Q: The target is the rRNA maturation RNase YbeY from Thermithiobacillus.

Target sequence: MPISAMTSAPATPADRPAPRLVLHWLVDAEADPAGLPARAWSRRVVQAALRAPSARLQAGRPVALSVRFTSDEAMRALNRDYRRQDKPTNVLSFPAEPLPAALGRRDYLGDLALAVPYVLREAAAQGKAPRAHWAHLLTHGVLHLLGYDHVEEADAVRMEGLERSILADLGVADPYLELETQ

Starting minibinder sequence: SIKELEKKLEELMKKLRDVVKNSKNVTDDEKKGAKRLFKLAQRGVGIVFVIKYMEELIDRILSKQ

Folding the sequences together gives this model.
Amino acid sequence: MPISAMTSAPATPADRPAPRLVLHWLVDAEADPAGLPARAWSRRVVQAALRAPSARLQAGRPVALSVRFTSDEAMRALNRDYRRQDKPTNVLSFPAEPLPAALGRRDYLGDLALAVPYVLREAAAQGKAPRAHWAHLLTHGVLHLLGYDHVEEADAVRMEGLERSILADLGVADPYLELETQ
Amino acid sequence: SIKELEKKLEELMKKLRDVVKNSKNVTDDEKKGAKRLFKLAQRGVGIVFVIKYMEELIDRILSKQ
């Protein structure tokens, strides 16, 4: 009997729908609202990144994750406590284990924390539009929630290739090209 | 605010413990769900989802009383 995937048989990669997404949007009091990415843009980026292949995604099941926008200071505390690195960073990913059936039929991937002032300074330093830099970092964070990493060179090449592909579909330039200004 | 959410989470943790301990017909899967939610609550990042899932689990258990 041929394996005909009733649950996931996309016609083409460009036509494959993103999973149904429940996205929780949390903005800490210390985060400057003027620096945030647009919510609709962020949702489009997250949905595009969820098209990446992953064992953490089950066809036909809604996906849940949160994004939390915060300050350098709060991010430094998270990075210290979670990664043992006492410094701010741009994005942290907090993957979750799959939830038991009693908690519903949603796949909870985990959470992203993003330091708004860090991201904006980084975008400025690299000569990137904030909208594009937010898209790259959200994509990067979602891929980590899906189980991708960049510890080994082969893994880094694979993850970066996915990032480029996802961002290209969103109309965002390759984030790994050399900058013309620094 | 984050402090308001943290206070609500503490109240829900107490309620979920009480509901799991004292309610009739709590299944093993519901007990496992509660344990998972307590673990996620201690991480302190996905607080909004943890609150929502605790409320749903409490409602599910109480609906069987």
């Amino acid at each position: 009997m041929p394996i005909s995937a009733m649950t996931s048989a996309p016609a083409t990669p460009a036509d494959r729908p993103a999973p149904r997404l429940v996205l929780h949007w949390l903005v800490d009091a210390e985060a400057d609202p003027a620096g945030l990415p647009a919510r609709a843009w962020s949702r489009r980026v997250v949905q595009a990144a969820l098209r990446a292949p992953s064992a953490r995604l089950q066809a036909g099941r809604p996906v849940a994750l949160s994004v939390r926008f915060t300050s350098d200071e709060a991010m430094r505390a998270l990075n210290r406590d979670y990664r043992r690195q006492d410094k701010p960073t741009n994005v942290l990913s907090f993957p979750a284990e799959p939830l038991p059936a009693a908690l519903g039929r949603r796949d909870y991937l985990g959470d992203l924390a993003l330091a708004v002032p860090y991201v904006l300074r980084e975008a400025a330093a690299q000569g990137k539009a904030p909208r594009a830099h937010w898209a790259h970092l959200l994509t990067h964070g979602v891929l980590h929630l899906l189980g991708y990493d960049h510890v080994e060179e082969a893994d880094a090449v694979r993850m970066e290739g996915l990032e480029r592909s996802i961002l290209a579909d969103l109309g965002v330039a390759d984030p790994y090209l050399e900058l013309e200004t620094q | 605010s984050i402090k308001e959410l943290e206070k609500k989470l503490e109240e829900l943790m107490k309620k979920l413990r009480d509901v799991v301990k004292n309610s009739k017909n709590v299944t093993d899967d519901e007990k496992k769900g509660a344990k998972r939610l307590f673990k996620l609550a201690q991480r302190g990042v996905g607080i909004v989802f943890v609150i929502k899932y605790m409320e749903e689990l409490i409602d599910r258990i109480l609906s069987k009383q």

All structures and effects on binding here are computed, not measured.

The first variant puts tyrosine in place of the binder's Phe49 and aspartate in place of Glu56, both in helix 3. What happens?

A: Phe49 lies against the target's Val22, His24, Ala64, Leu65, Ser66 and Tyr108, while Glu56 forms a salt bridge with target Arg106. Predicted binding is essentially unchanged, so the starting design remains the template, the running best on which edits are made. Tyr49 keeps much of the packing and hydrogen-bonds to target His24. Asp56 loses the salt bridge, probably because it is shorter. The effects could be small or could offset each other.

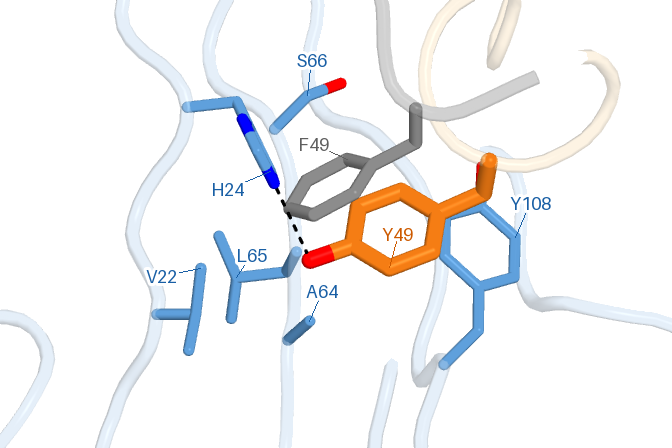
Tyrosine in place of Phe49, near target His24, Ala64 and Tyr108, with the old side chain gray, the new one orange and target residues blue. These views use one predicted model apiece and draw its polar contacts as dashes; a bond that most other predictions lack is treated as absent in the text.

Q: What about glutamate in place of Asp29 and threonine in place of Leu37, in binder helix 2?

A: Asp29 touches target Ala101 and hydrogen-bonds to the Ala102 backbone, and Leu37 meets Leu103 in the same target loop. This variant is a poorer predicted binder, with no reliable placement on the target. Threonine may supply too little hydrophobic surface, but either edit could be responsible.

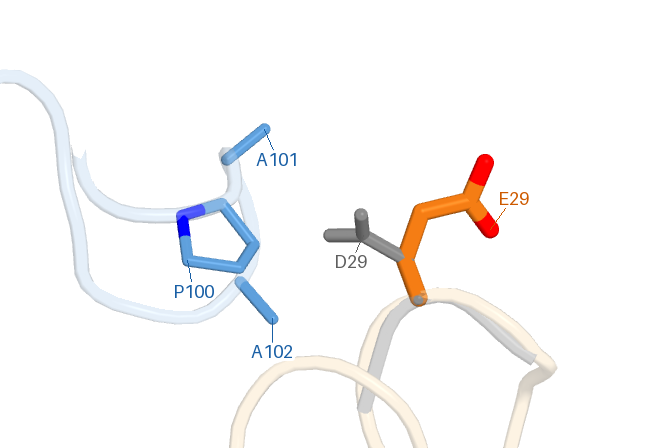
Glutamate in place of Asp29, overlaid on the template's pose beside target Pro100, Ala101 and Ala102.

Q: And isoleucine in place of the binder's Glu56, the partner of target Arg106?

A: It performs about the same in silico and is not kept. Ile56 only grazes the arginine, which suggests that the salt bridge is dispensable here.

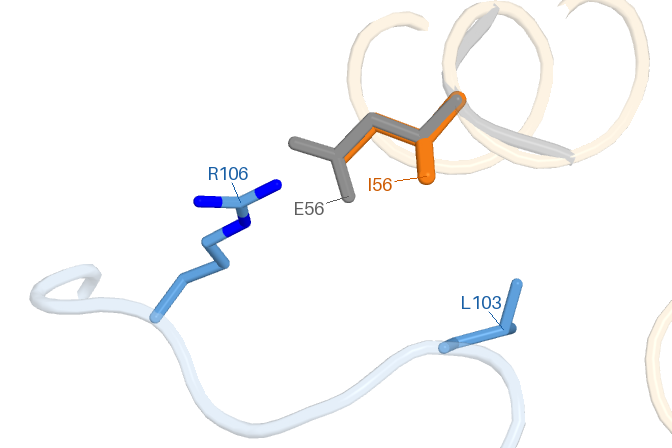
Isoleucine in place of Glu56, near target Leu103 and Arg106, with the old binder overlaid on the new pose.

Q: What does valine in place of Ile2 do in binder helix 1?

A: Ile2 rests against target Leu26 and Asp28. The edit is predicted to stabilize the complex, and Val2 enters the template. The smaller side chain only brushes target Leu26, Val27, Asp28 and Arg68, so the contacts do not explain the gain.

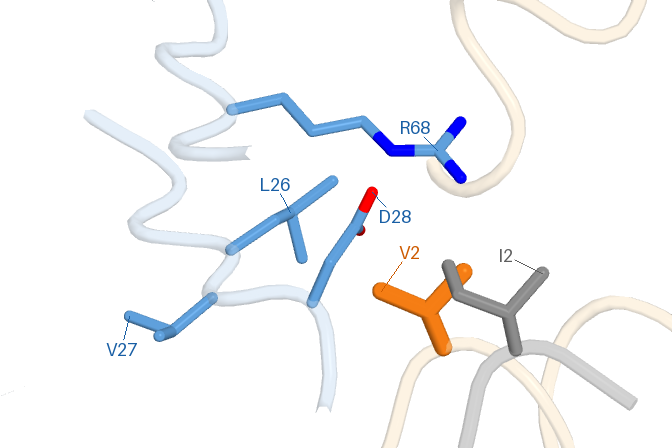
Valine in place of Ile2, beside target Leu26, Val27, Asp28 and Arg68.

Q: How does leucine in place of the binder's Asp29 fare?

A: Asp29 hydrogen-bonds to the backbone of target Ala102. The variant underperforms in silico, and its binding arrangement is uncertain. Leucine's side chain cannot form hydrogen bonds, which may contribute.

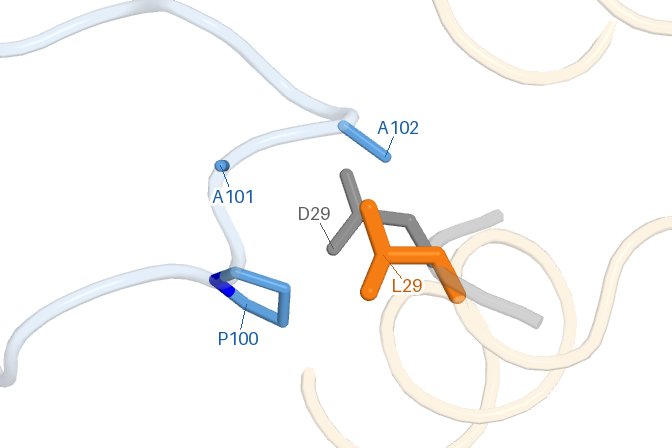
Leucine in place of Asp29, near target Pro100, Ala101 and Ala102.

Q: What about tryptophan in place of Arg43, in binder helix 2?

A: Arg43 leans on target Tyr82 and forms a salt bridge with target Glu97. The edit is predicted to destabilize the complex severely, leaving no dependable pose. A rigid, neutral ring system probably cannot stand in for arginine's flexible reach and positive charge.

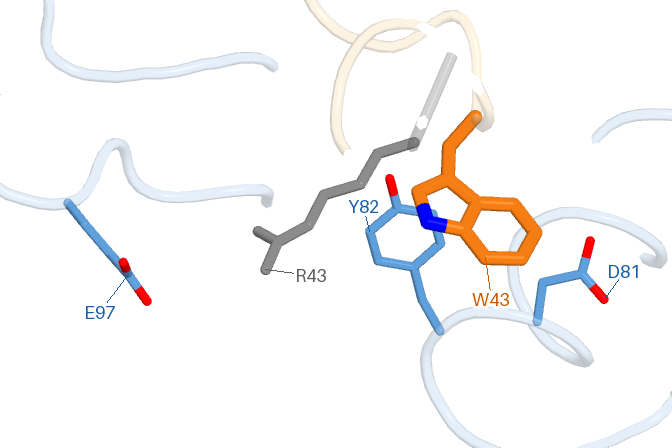
Tryptophan in place of Arg43, with target Asp81, Tyr82 and Glu97.

Q: Suppose the binder has glutamate in place of Gln42 and phenylalanine in place of Val45?

A: Gln42, in helix 2, skims target Tyr82. Val45, in the following loop, nestles against target Leu78, Phe94 and Asp111. This is a far poorer predicted binder, and its contacts cannot be assigned with confidence. Phenylalanine may be too bulky for the site, though the added negative charge could also matter.

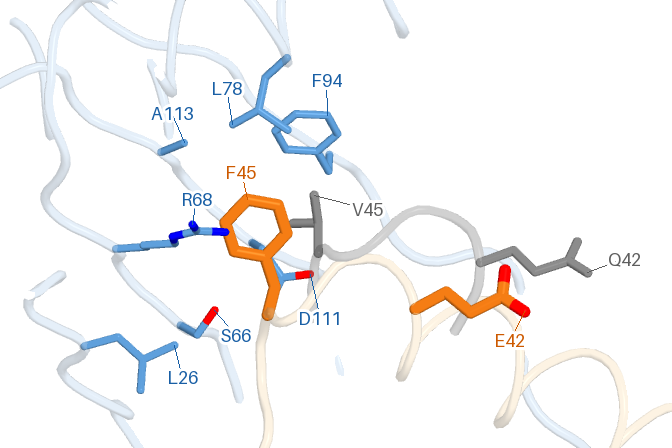
Phenylalanine in place of Val45 and glutamate in place of Gln42, with target Arg68, Leu78, Phe94 and Asp111.

Q: What follows from proline in place of the binder's Glu56?

A: Glu56 still pairs with target Arg106. The variant underperforms badly in silico and finds no convincing pose. Since aspartate and isoleucine are tolerated here, the likely cause is a disturbed helix 3: proline restricts the backbone and lacks the amide hydrogen needed for helical hydrogen bonding.

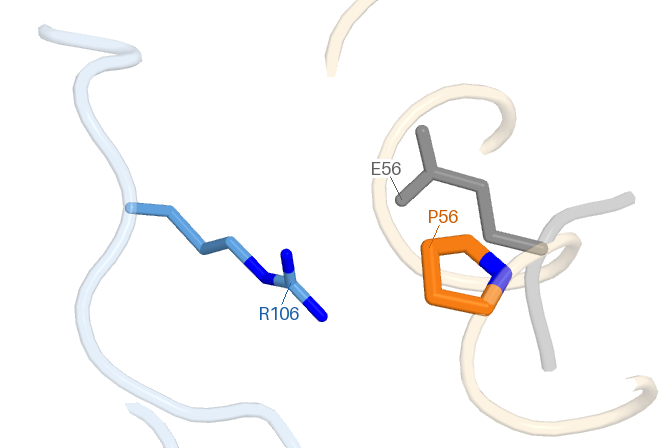
Proline in place of Glu56, beside target Arg106.

Q: And aspartate in place of Glu30, in binder helix 2?

A: Glu30 makes only glancing contact with target Ala102. The edit is predicted to destabilize the complex greatly, and the binder's position becomes uncertain. So faint a contact does not account for this, although aspartate's weaker preference for helices might play a part.

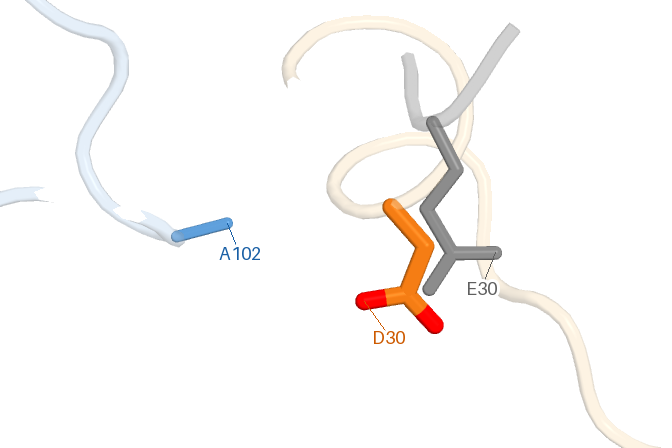
Aspartate in place of Glu30, near target Ala102.

Q: How about tyrosine in place of Arg36, in the same helix?

A: Arg36 forms a salt bridge with target Glu97 and a hydrogen bond to the Pro98 backbone. The variant outperforms the template in silico and replaces it. Tyr36 hydrogen-bonds to the Glu97 backbone and lies along target Glu97, Pro98, Leu99, Pro100 and Leu103. Its flat ring seems well suited to this largely nonpolar loop. Nearby, binder Leu40 gains contact with target Tyr108, and binder Arg43 gains hydrogen bonds to the target backbone at Phe94 and Pro95.

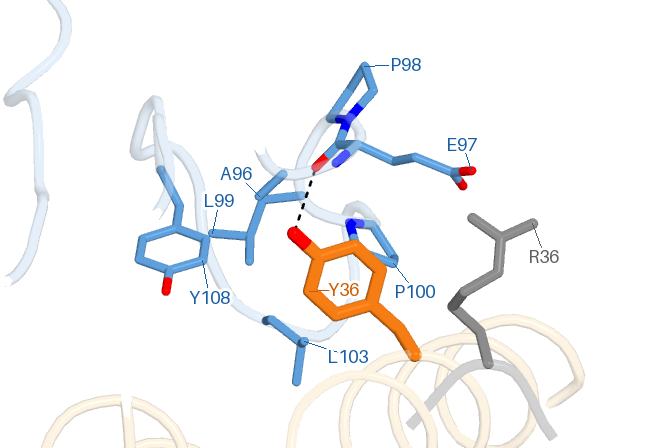
Tyrosine in place of Arg36, with target Glu97, Pro98, Leu99, Pro100 and Leu103.

Q: What happens with lysine in place of the binder's Leu40 and methionine in place of Phe49?

A: Both old residues touch target Tyr108, and Phe49 also meets target His24. The result is a much poorer predicted binder. Lys40 forms a salt bridge with target Glu97, while binder Tyr36 loses its hold on that residue. Met49 keeps only the Tyr108 contact. The new charge pair apparently cannot make up for the lost packing, though the two edits' shares are unknown.

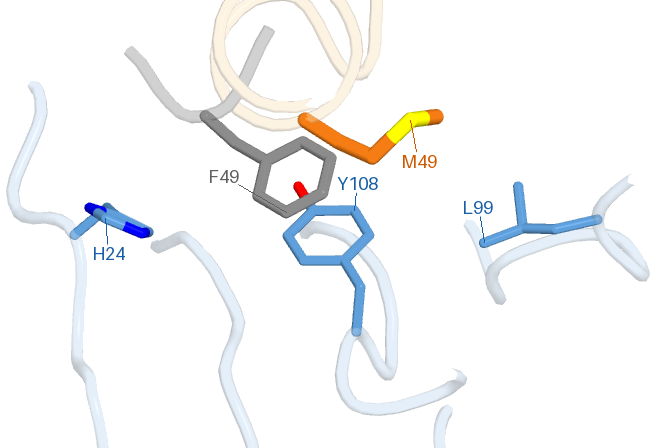
Methionine in place of Phe49, with target His24, Leu99 and Tyr108.

Q: What about isoleucine in place of the binder's Val45 and glutamine in place of Val48?

A: Val45 sits against target Phe94 and Asp111, and Val48, in helix 3, against target His24. Together the edits are predicted to stabilize the complex, and both are carried forward. The old contacts of both positions persist, with Ile45 also reaching target Arg68 and Leu78, and Gln48 reaching target Leu26. Isoleucine may fill a space that phenylalanine overcrowds, but this variant alone cannot assign the credit.

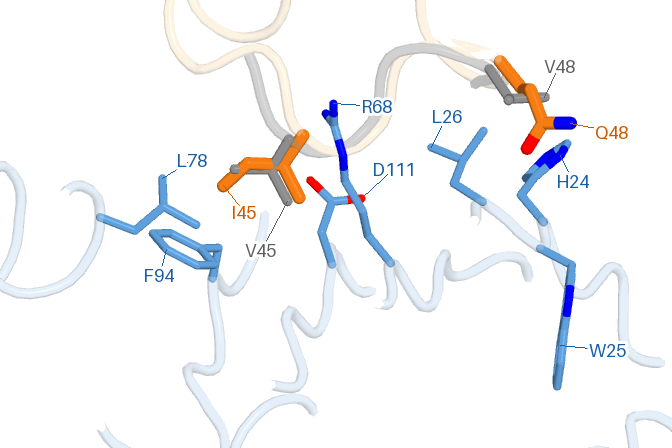
Isoleucine in place of Val45 and glutamine in place of Val48, with target His24, Leu26, Arg68, Leu78 and Phe94.

Q: And alanine in place of Tyr53, in binder helix 3?

A: Tyr53 contacts target Leu99, Leu103 and Arg106, and hydrogen-bonds to that arginine. The variant is a far better predicted binder and becomes the template. Ala53 hardly reaches Arg106, but binder Ile47 now meets target Leu26 as Gln48 leaves it, and binder Phe49 regains target His24. Binder Lys52 also no longer sits close to the like-charged Arg106. Removing the large ring may let the helix settle more comfortably, with less repulsion.

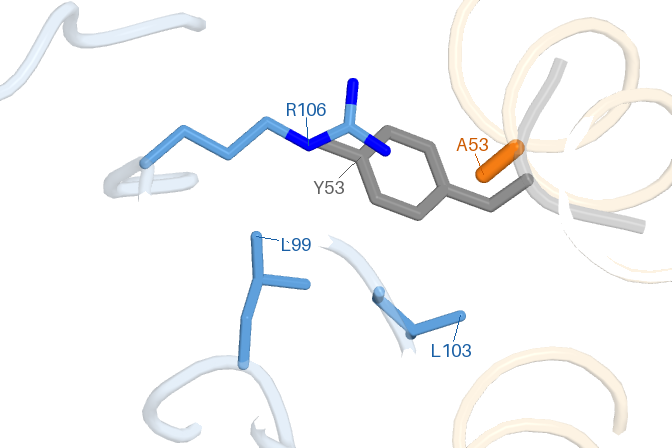
Alanine in place of Tyr53, with target Leu99, Leu103 and Arg106.

Q: What does leucine in place of the binder's Glu30 do?

A: Glu30 still just brushes target Ala102. Predicted binding holds level, and the template stays. Leu30 is equally peripheral. Leucine and glutamate both favor helices, which fits a structural explanation for the aspartate result, although the templates differ.

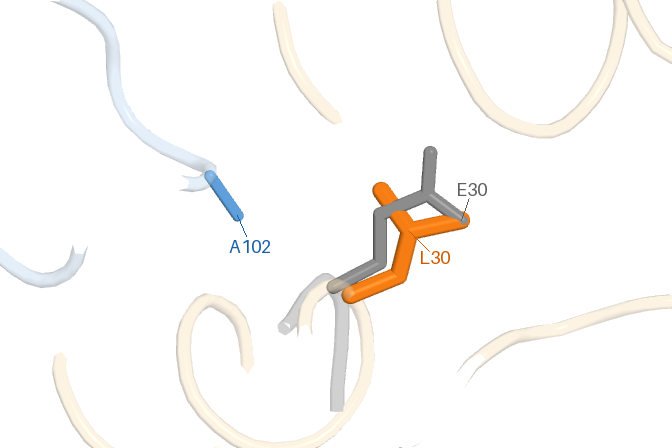
Leucine in place of Glu30, near target Ala102.

Q: What about valine in place of the binder's Gln48, restoring the original residue?

A: Gln48 touches target His24 and hydrogen-bonds to the backbone of target Trp25. The two designs are comparable in silico, so Gln48 remains. Val48 keeps the His24 contact without the hydrogen bond. That suggests the bond adds little, and points to Ile45 as the likelier source of the earlier paired gain.

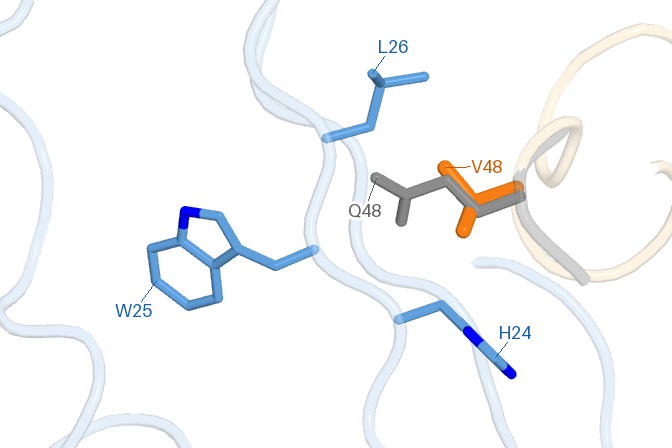
Valine in place of Gln48, with target His24, Trp25 and Leu26.

Q: How does the binder fare with glutamate in place of Asp29 and tyrosine in place of Phe49?

A: Asp29 now only skims target Ala102, while Phe49 fits against target His24, Leu99, Arg106 and Tyr108. The variant underperforms in silico. Glu29 stays at the fringe, and Tyr49 retains only His24 and Tyr108. Target Arg106 also loses its salt bridge to binder Glu56 and ends up near binder Lys52. The changes around position 49 look the likelier cause.

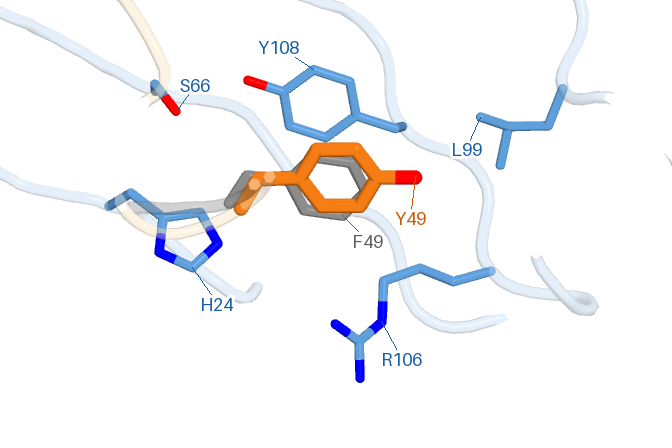
Tyrosine in place of Phe49, with target His24, Leu99, Arg106 and Tyr108.

Q: And glutamine in place of Arg60, in binder helix 3?

A: Arg60 donates a hydrogen bond to the backbone of target Ala102. The predicted stability of the complex is much the same, and the edit is not adopted. The shorter Gln60 scarcely reaches Ala102, so that bond probably contributes little.

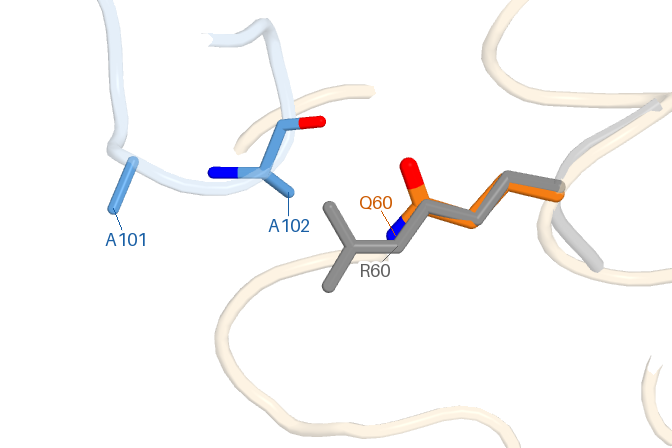
Glutamine in place of Arg60, near target Ala101 and Ala102.

Q: What does tyrosine in place of the binder's Phe49 do by itself, at that patch of target His24, Leu99, Arg106 and Tyr108?

A: It is predicted to destabilize the complex, so Phe49 stays. Tyr49 again loses Leu99 and Arg106, and binder Lys52 again approaches that arginine. This edit is therefore enough for a loss without Glu29. The added hydroxyl may fit poorly in this template, although the starting design, with different packing, tolerates it alongside Asp56.

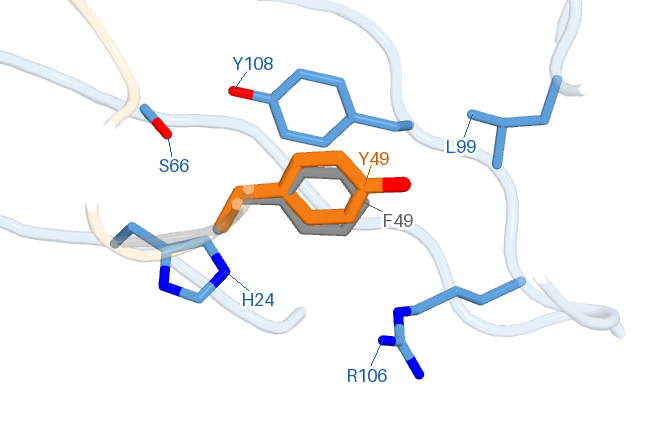
Tyrosine in place of Phe49, among target His24, Ser66, Leu99, Arg106 and Tyr108.

Q: Which design comes out best overall?

A: The best sequence is: SVKELEKKLEELMKKLRDVVKNSKNVTDDEKKGAKYLFKLAQRGIGIQFVIKAMEELIDRILSKQ

It carries valine in place of Ile2, tyrosine in place of Arg36, isoleucine in place of Val45, glutamine in place of Val48 and alanine in place of Tyr53. It is a far better predicted binder than the starting design, and its interface is modelled with confidence.

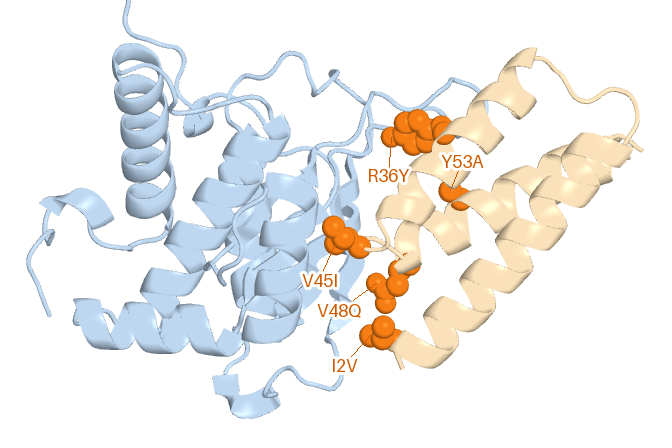
The whole final complex, with the target pale blue, the binder pale orange and side chains that differ from the start as orange spheres.

Q: What does this target want from a binder?

A: The predictions favor closely fitted, mostly nonpolar side chains. On binder helix 2, that means tyrosine at 36 along the target loop from Glu97 to Leu103, with leucines at 37 and 40 against target Leu103 and Tyr108. Arginine suits position 43, where it hydrogen-bonds to the target backbone at Phe94 and Pro95 and pairs with Asp111.

They also favor a medium, branched side chain at binder position 45 against target Phe94, phenylalanine at 49 against target His24 and Tyr108, valine at 2 near target Leu26, and a small residue at 53. The polar contacts of binder positions 48, 56 and 60 appear optional.

In the binder, the predictions argue against proline at 56, aspartate at 30, leucine at 29, tryptophan at 43 and, in the refined interface, tyrosine at 49. Phenylalanine at 45, threonine at 37, lysine at 40 and methionine at 49 also look risky, though the evidence for each comes only from paired edits.